Q: What are the two sequences?

A: The target is the U-box domain of Arabidopsis thaliana putative U-box domain-containing protein 46: EVPKEFICTLSNTIMIEPVIIASGQTYEKRYITEWLKHERTCPKTKQVLSHRLWIPNHLISDLITQWCLVNKYD

The starting binder is a nanobody: QVQLQESGGGLVQAGGSLRLSCAASGRTSGLYAMGWFRQAPGTEREFVAAIKGSRLTLYYADSVKGRFTISIDKAKNTVYLQMNSLKPEDTAVYYCAALLVQSSGRLRRYWGQGTQVTVSS

Structure prediction before any mutation:
């Protein structure tokens, strides 16, 4: 069972490139960047964002990778 | 479909070293990570080491840290496992594995045929 924290709420799949936005929430990069072209809000919190920038979430990325390697994910 | 070819296994005395290789060929688009697992008789296949291609991040099982080193030649899609200070408990069939991102966005794991490593006391 894949932990909910590893699933992007926009894509409903495991995040390959997790990124953090201004609200502190993490999403799959390709989905949140498309969202931010047209919206200035966080999808989950509805908060109006101070900026549209994102940064890689290396911690979540490494946790996801380790989980996938250990748990025989198909 | 991706194909994984291992080589480099064999018989070695305790304290010795071996270097395993795994070449990925065929459809390698979406290659997310490559690595090694091992299985001793009567046990389940266990994780050994892996490298994630996007940042070249290295992952090791606690039992091999400091003794094994994983590396990659990206031009050849080949991963190497340098195994030093080998112990009898490292005896196992070593399997190469690759994780690929499918068009759906899901990860899928592929296995090689395995190569035997035997460490004598």
């Amino acid at each position: 069972e894949v932990p909910k924290e590893f699933i992007c709420t926009l894509s409903n799949t495991i995040m390959i490139e997790p990124v953090i936005i201004a609200s502190g929430q993490t999403y799959e990069k390709r989905y949140i960047t498309e969202w931010l072209k047209h919206e200035r809000t966080c999808p989950k919190t509805k908060q109006v964002l101070s900026h549209r920038l994102w940064i890689p979430n290396h911690l979540i990325s490494d946790l996801i990778t380790q989980w996938c390697l250990v748990n025989k994910y198909d | 479909q991706v194909q994984l070819q291992e080589s480099g296994g064999g018989l070695v005395q305790a304290g010795g070293s071996l270097r395993l290789s795994c070449a990925a060929s065929g459809r390698t688009s979406g290659l997310y990570a490559m690595g090694w697992f091992r299985q001793a008789p009567g046990t389940e296949r266990e994780f050994v080491a892996a490298i994630k291609g996007s940042r070249l991040t290295l992952y090791y099982a606690d039992s091999v840290k400091g003794r094994f080193t994983i590396s990659i030649d990206k031009a050849k899609n080949t991963v190497y496992l340098q195994m030093n200070s080998l112990k009898p408990e490292d005896t196992a069939v070593y399997y190469c594995a690759a994780l690929l991102v499918q068009s759906s966005g899901r990860l899928r794991r592929y296995w090689g045929q395995g190569t035997q490593v035997t460490v004598s006391s």

Q: Where do they meet?

A: Mainly along the target's helical stretch from His58 to Leu69, and at its loop residues Ile16, Lys72 and Tyr73. The binder's CDR2 lies along the helix, its framework Phe37 and Phe47 cover Leu69, and CDR1 and CDR3 reach Ile16. Numbering is sequential along each chain, with no antibody scheme. All structures and binding effects here come from computation, not measurement.

Q: If Arg109→Val in the binder's CDR3 were the only change to the starting design, would binding remain the same?

A: No, it is predicted to fall sharply. Arg109 hydrogen-bonds to the target's backbone at Cys68 and Leu69 and rests against Lys72. With valine, the binder has no reliable placement. A short, branched side chain probably cannot span the gap.

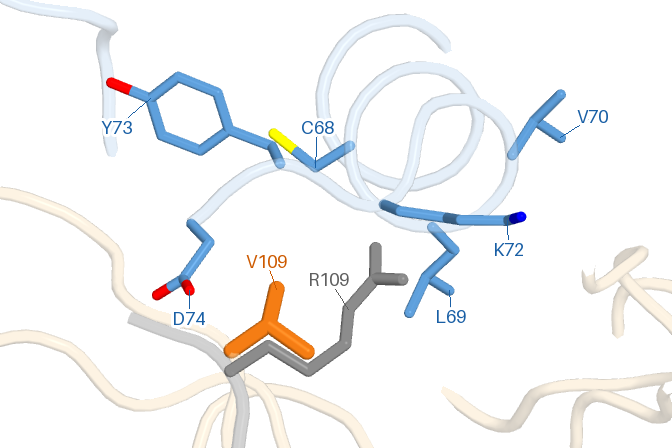
Arg109→Val near target Cys68, Leu69 and Lys72, with the old side chain gray, the new one orange and target residues blue. Each close-up shows one of several predicted models, with close polar atoms joined by dashes; the text follows the consensus of the predictions, so the two can differ.

Q: What does Tyr59→Phe in CDR2 do to affinity?

A: It raises predicted affinity, making this the best design so far. The ring still lies against target Asp62, Thr65, Gln66 and Leu69, but loses its hydrogen bond to Asp62. That bond may not repay the cost of taking a hydroxyl out of water. The binder's Phe37 and Arg45 also gain contact with target Lys72, and Phe47 with Val70, while Leu107 leaves Cys68 and Tyr73.

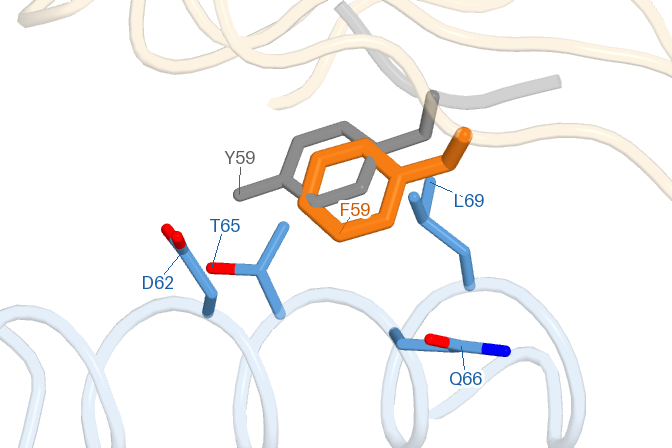
Tyr59→Phe beside target Asp62, Thr65, Gln66 and Leu69.

Q: With Phe59 in place, is Ala50→Thr in CDR2 harmful or helpful?

A: Neither, the predictions suggest. Threonine keeps alanine's contact with target Leu69 and adds a hydrogen bond to Gln66. The binder's Phe37 and Arg45 lose Lys72, however, so gains and losses may cancel. Ala50 stays.

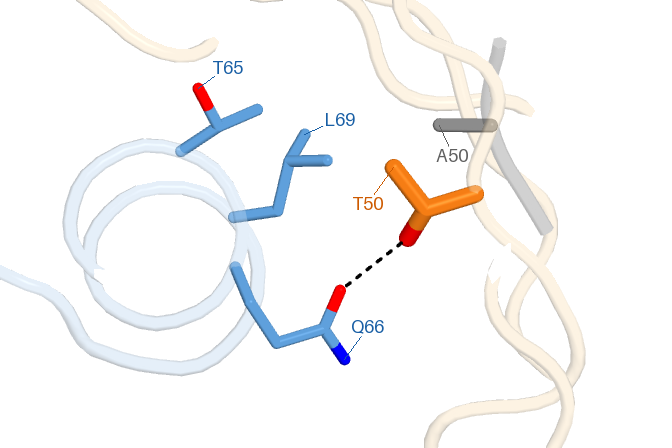
Ala50→Thr beside target Gln66 and Leu69.

Q: Is Thr57→Phe, also in CDR2, enhancing, neutral or detrimental?

A: Detrimental, as modelled. Both residues touch only target Asp62, and a carboxylate is a poor partner for a greasy ring. The binder's Phe59 also loses Asp62, which may reflect crowding.

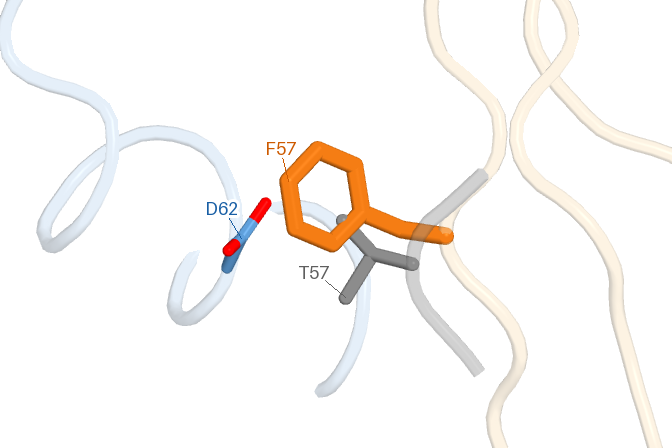
Thr57→Phe beside target Asp62.

Q: Should Phe59→Trp with Ser104→Arg in CDR3 go into affinity maturation?

A: No; the pair is predicted to undermine binding. Tryptophan keeps target Asp62, Thr65 and Gln66 but misses Leu69, which the binder's Phe47 also loses. Ser104's backbone hydrogen bond to target Arg30 disappears, and the new arginine finds no lasting partner. A poorly fitting ring or repulsion between the arginines could be responsible.

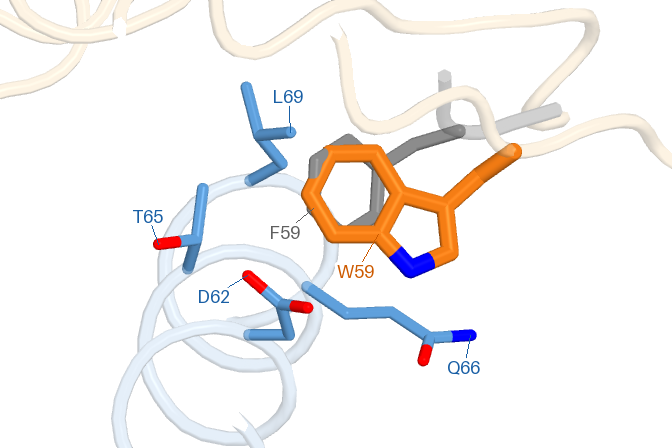
Phe59→Trp beside target Asp62, Thr65, Gln66 and Leu69.

Q: If Thr57→Leu and Gly105→Val in CDR3 were the only differences from the best design so far, would binding hold?

A: No, it is expected to decrease. Leucine meets target Asp62 as threonine does, but has no polar group to offer. Gly105 grazes target Ile16 and Arg30, and valine merely brushes Thr13, Ile14, Ile16 and Tyr31. The binder's Phe47 again loses Leu69. Neither substitution can be blamed alone.

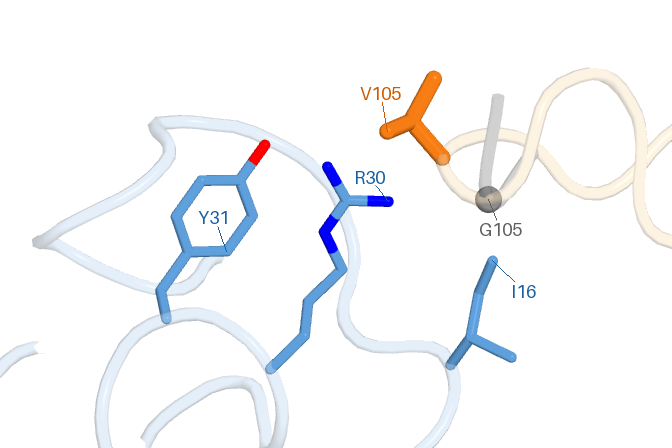
Gly105→Val near target Ile16, Arg30 and Tyr31.

Q: What do Ser103→Leu and Arg109→Thr, both in CDR3, do to affinity?

A: They reduce predicted affinity. Position 103 only skims target Arg30 either way. Thr109 gives up arginine's contacts with Cys68 and Lys72 and hardly reaches Tyr73. Its resemblance to valine makes it the likelier cause, though the pair cannot be separated.

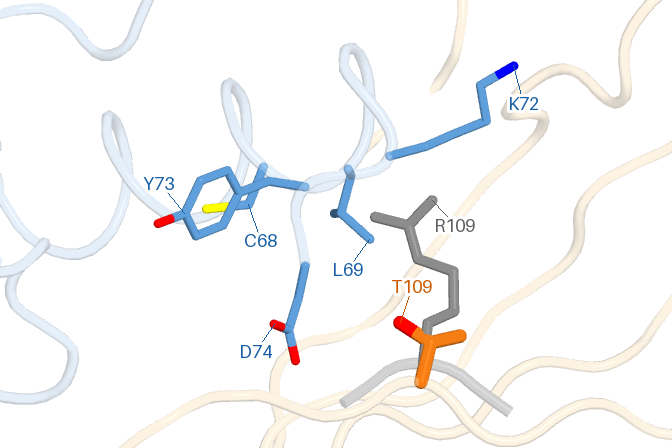
Arg109→Thr near target Cys68, Lys72 and Tyr73.

Q: Is Ala50→Asn harmful or helpful?

A: Neither, by prediction. Asparagine sits against target Leu69 as alanine does, and the binder's Phe37 shifts from Lys72 to Val70. The position seems to tolerate small polar residues without profiting from them.

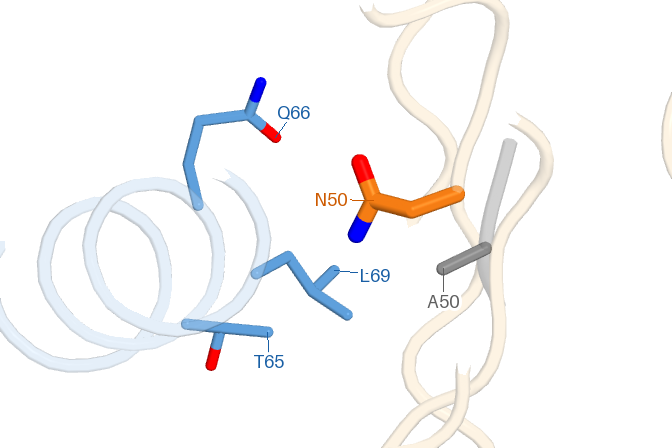
Ala50→Asn beside target Gln66 and Leu69.

Q: How would you classify Arg109→Met?

A: Neutral for computed affinity, so arginine stays. Methionine loses the hydrogen bond to target Cys68 but lies against Leu69 and Lys72, and the binder's framework Trp111 gains Lys72. A long, uncharged side chain can apparently make up for the bond through packing.

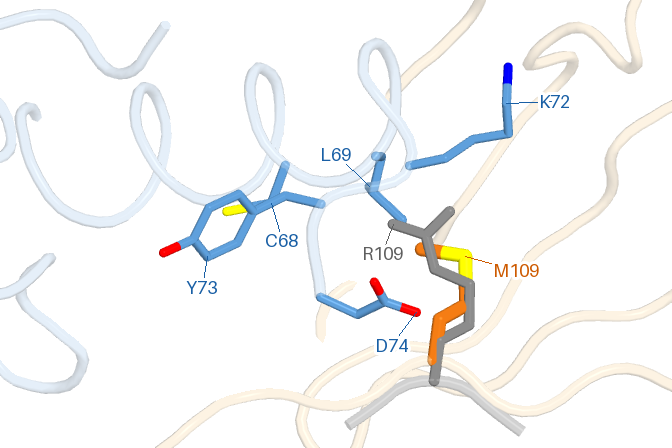
Arg109→Met beside target Cys68, Leu69 and Lys72.

Q: Should Thr57→His be carried forward?

A: No; it seems to weaken modelled binding. Threonine rests on target Asp62, whereas histidine makes only glancing contact with it and His58. The salt bridge from the binder's Lys52 to Asp62 also goes. A ring here may disturb its neighbours even when it is polar.

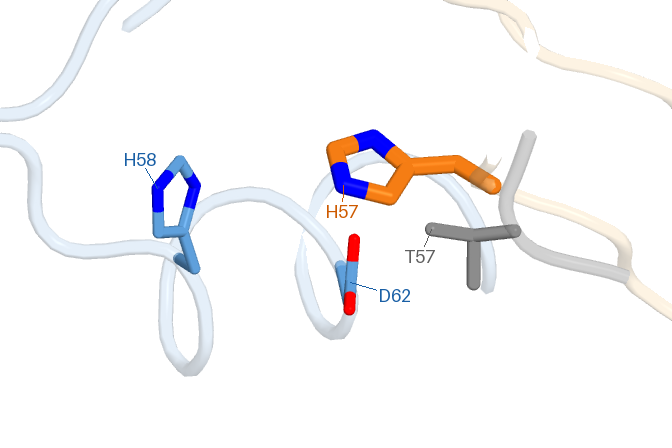
Thr57→His near target His58 and Asp62.

Q: If Tyr32→Phe in CDR1 were the only difference, would binding remain the same?

A: Yes, roughly, according to the prediction. The ring keeps target Ile16 and Thr65 and loses only the hydrogen bond to Thr65, which suggests the hydroxyl adds little. Tyr32 stays.

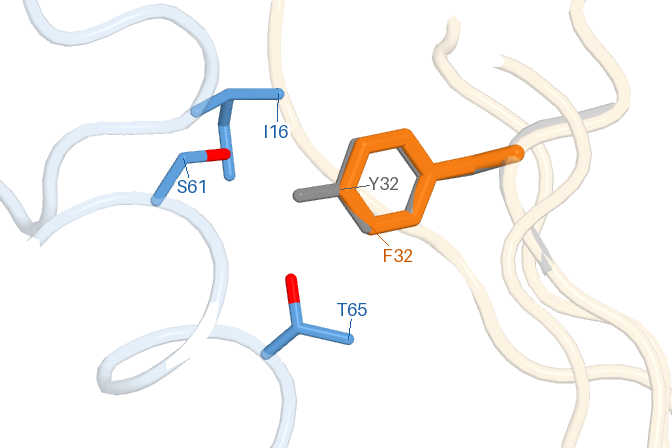
Tyr32→Phe beside target Ile16 and Thr65.

Q: What does Leu99→Gln in CDR3 do to affinity?

A: It lowers predicted affinity. Leucine lies against target Leu69, while glutamine leaves it and just grazes Tyr73. The binder's Tyr32 also loses Thr65. An amide probably suits these hydrophobic surroundings poorly, and a new salt bridge from binder Glu44 to target Lys72 does not make up for it.

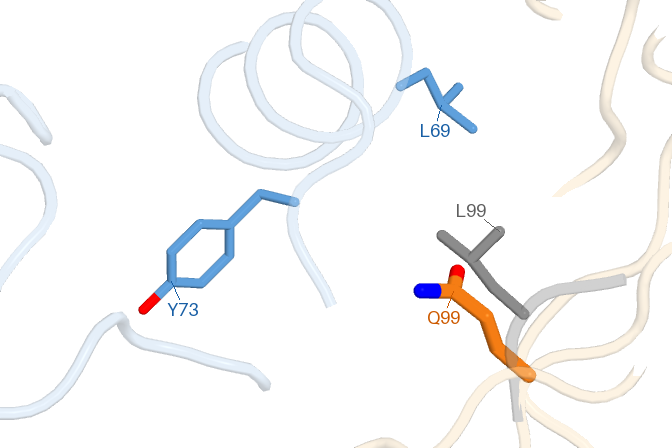
Leu99→Gln near target Leu69 and Tyr73.

Q: Is Arg109→Phe harmful or helpful?

A: Very helpful, by prediction, and it gives the new best design so far. Arginine's bond to target Cys68 goes, but phenylalanine nestles against Leu69, Lys72, Tyr73 and Asp74, and its backbone hydrogen-bonds to Asp74. The binder's Trp111 gains Lys72, while Leu99 releases Leu69. A broad ring plausibly covers this patch, including lysine's hydrocarbon stem, better than a flexible chain does.

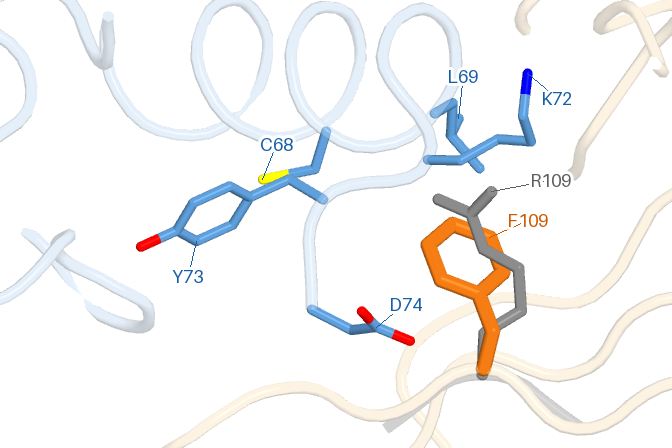
Arg109→Phe beside target Leu69, Lys72, Tyr73 and Asp74.

Q: How would you classify Leu56→Gly in CDR2 together with Phe109→Arg?

A: Strongly detrimental, as computed. Position 56 has no persistent target contact either way. Arg109 keeps Lys72 and the backbone bond to Asp74, and bonds to the backbone of Cys68 and Tyr73, but the ring's broad packing is gone. This fits the preceding design's preference for phenylalanine, although glycine may also loosen CDR2.

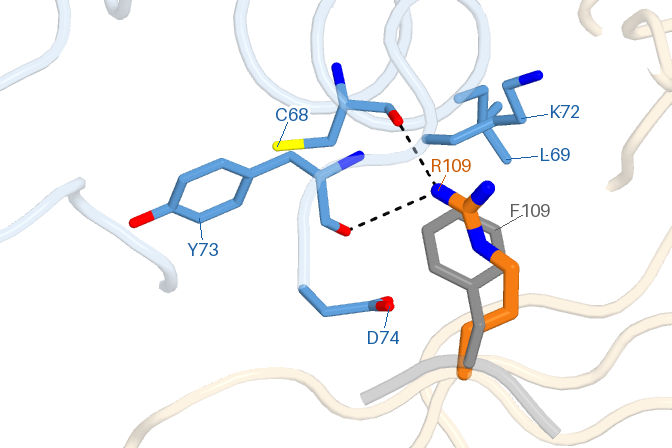
Phe109→Arg beside target Cys68, Lys72, Tyr73 and Asp74.

Q: Should Gly53→Val in CDR2 and Gly105→Glu be carried forward?

A: Yes; together they are predicted to boost binding, and both join the best design so far. Where glycine barely reaches the target, Glu105 lies against Arg30 and Tyr31 and forms a salt bridge with Arg30. The binder's Val101 gains Ile16, though Ser104 loses its bond to Arg30. Position 53 makes no lasting contact before or after, but valine might stiffen the loop, so the credit belongs to the pair.

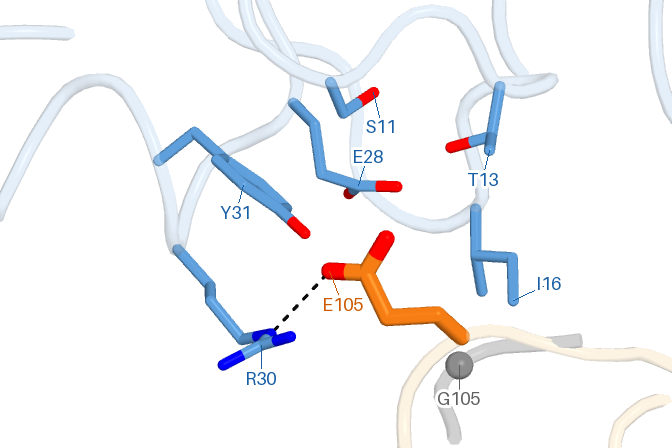
Gly105→Glu beside target Arg30 and Tyr31.

Q: If Thr57→Ile were the only difference from that design, would binding remain the same?

A: Yes, it is expected to stay about level, so Thr57 remains. Threonine now hardly touches target Asp62; isoleucine packs against it, and the binder's Arg55 gains a salt bridge to it. Isoleucine's threonine-like branching may explain the tolerance, though the earlier substitutions here sit in a different background.

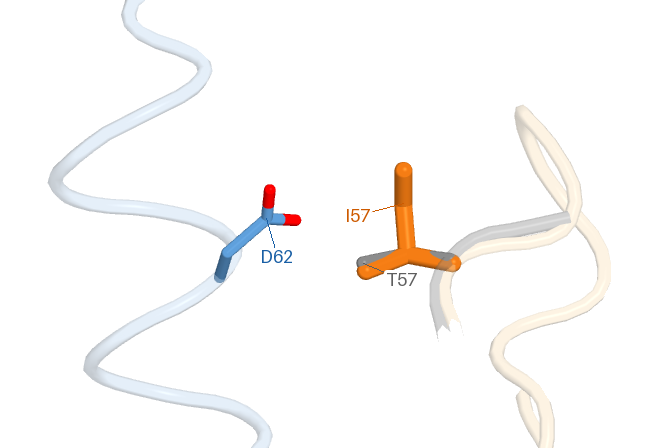
Thr57→Ile beside target Asp62.

Q: What do Glu105→Tyr and Phe109→Leu do to affinity?

A: They reduce modelled affinity. Tyrosine still touches target Arg30 but loses the salt bridge and Tyr31. Leucine retains only Lys72 from phenylalanine's patch, and the binder's Phe59 loses Leu69. Both positions shed contacts, so either could contribute.

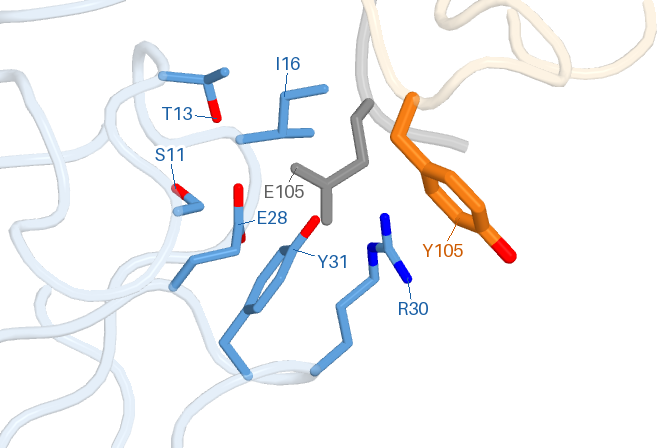
Glu105→Tyr near target Arg30 and Tyr31.

Q: Is Glu105→Gln harmful or helpful?

A: Neither, going by the prediction, and glutamate stays. Glutamine keeps contact with target Arg30 without the salt bridge or Tyr31, and the binder's Arg55 loses its bond to His58. The negative charge therefore seems dispensable; a polar side chain of this length may suffice.

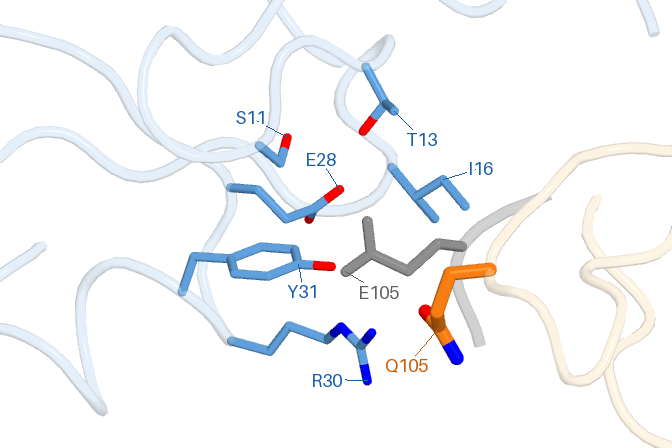
Glu105→Gln near target Arg30 and Tyr31.

Q: Is Phe109→Asp enhancing, neutral or detrimental?

A: Severely detrimental, as predicted. In place of the ring's contacts from target Leu69 to Asp74, there is no dependable binding arrangement at all. Aspartate is probably too short and polar for this patch, and Asp74 may repel it.

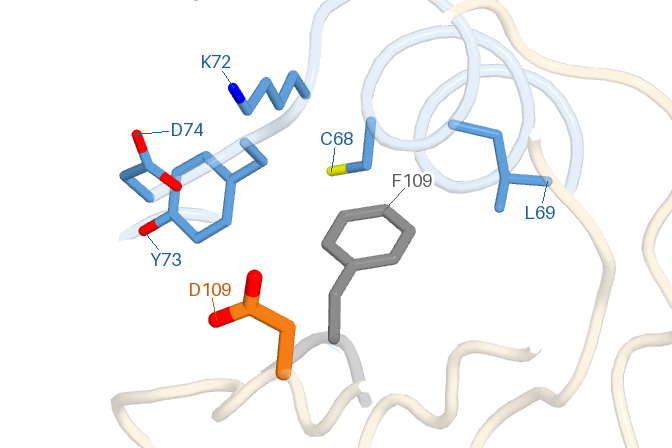
Phe109→Asp near target Leu69, Lys72, Tyr73 and Asp74.

Q: Which design is best overall?

A: The one carrying Gly53→Val, Tyr59→Phe, Gly105→Glu and Arg109→Phe. It is predicted to bind far better than the start, with a confidently modelled interface.

Its sequence is: QVQLQESGGGLVQAGGSLRLSCAASGRTSGLYAMGWFRQAPGTEREFVAAIKVSRLTLFYADSVKGRFTISIDKAKNTVYLQMNSLKPEDTAVYYCAALLVQSSERLRFYWGQGTQVTVSS

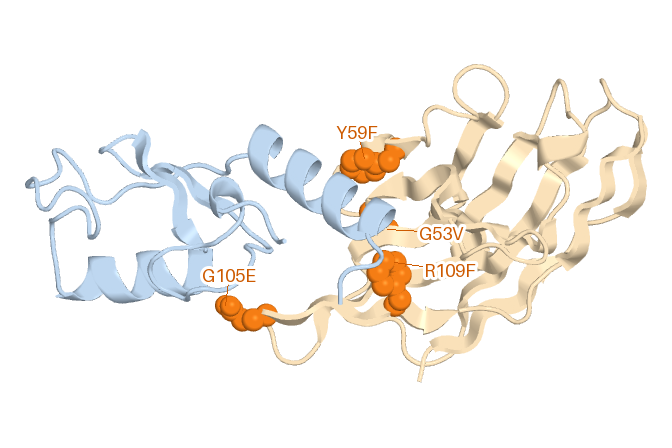
The final complex, with the target pale blue, the binder pale orange and side chains that differ from the start as orange spheres.

Q: What does this target want from a binder?

A: The predictions favor hydrophobic, largely aromatic cover around the target's Leu69 and Lys72. Binder Phe109 matters most among the substitutions, supported by framework Phe37, Phe47 and Trp111. Phe59 suits the helix better than tyrosine does. Position 32 accepts either ring against target Ile16 and Thr65, and position 50 tolerates alanine, threonine or asparagine.

At the polar edges, the modelled interface has binder Lys52 pairing with target Asp62, and Arg55 with His58. Glutamate or glutamine at 105, in designs with Val53, suits target Arg30.

The predictions argue against short side chains at binder position 109, rings at 57 and glutamine at 99. They also give no reason to add hydrogen bonds for their own sake: both improving single substitutions trade a side-chain hydrogen bond for a plain phenyl ring.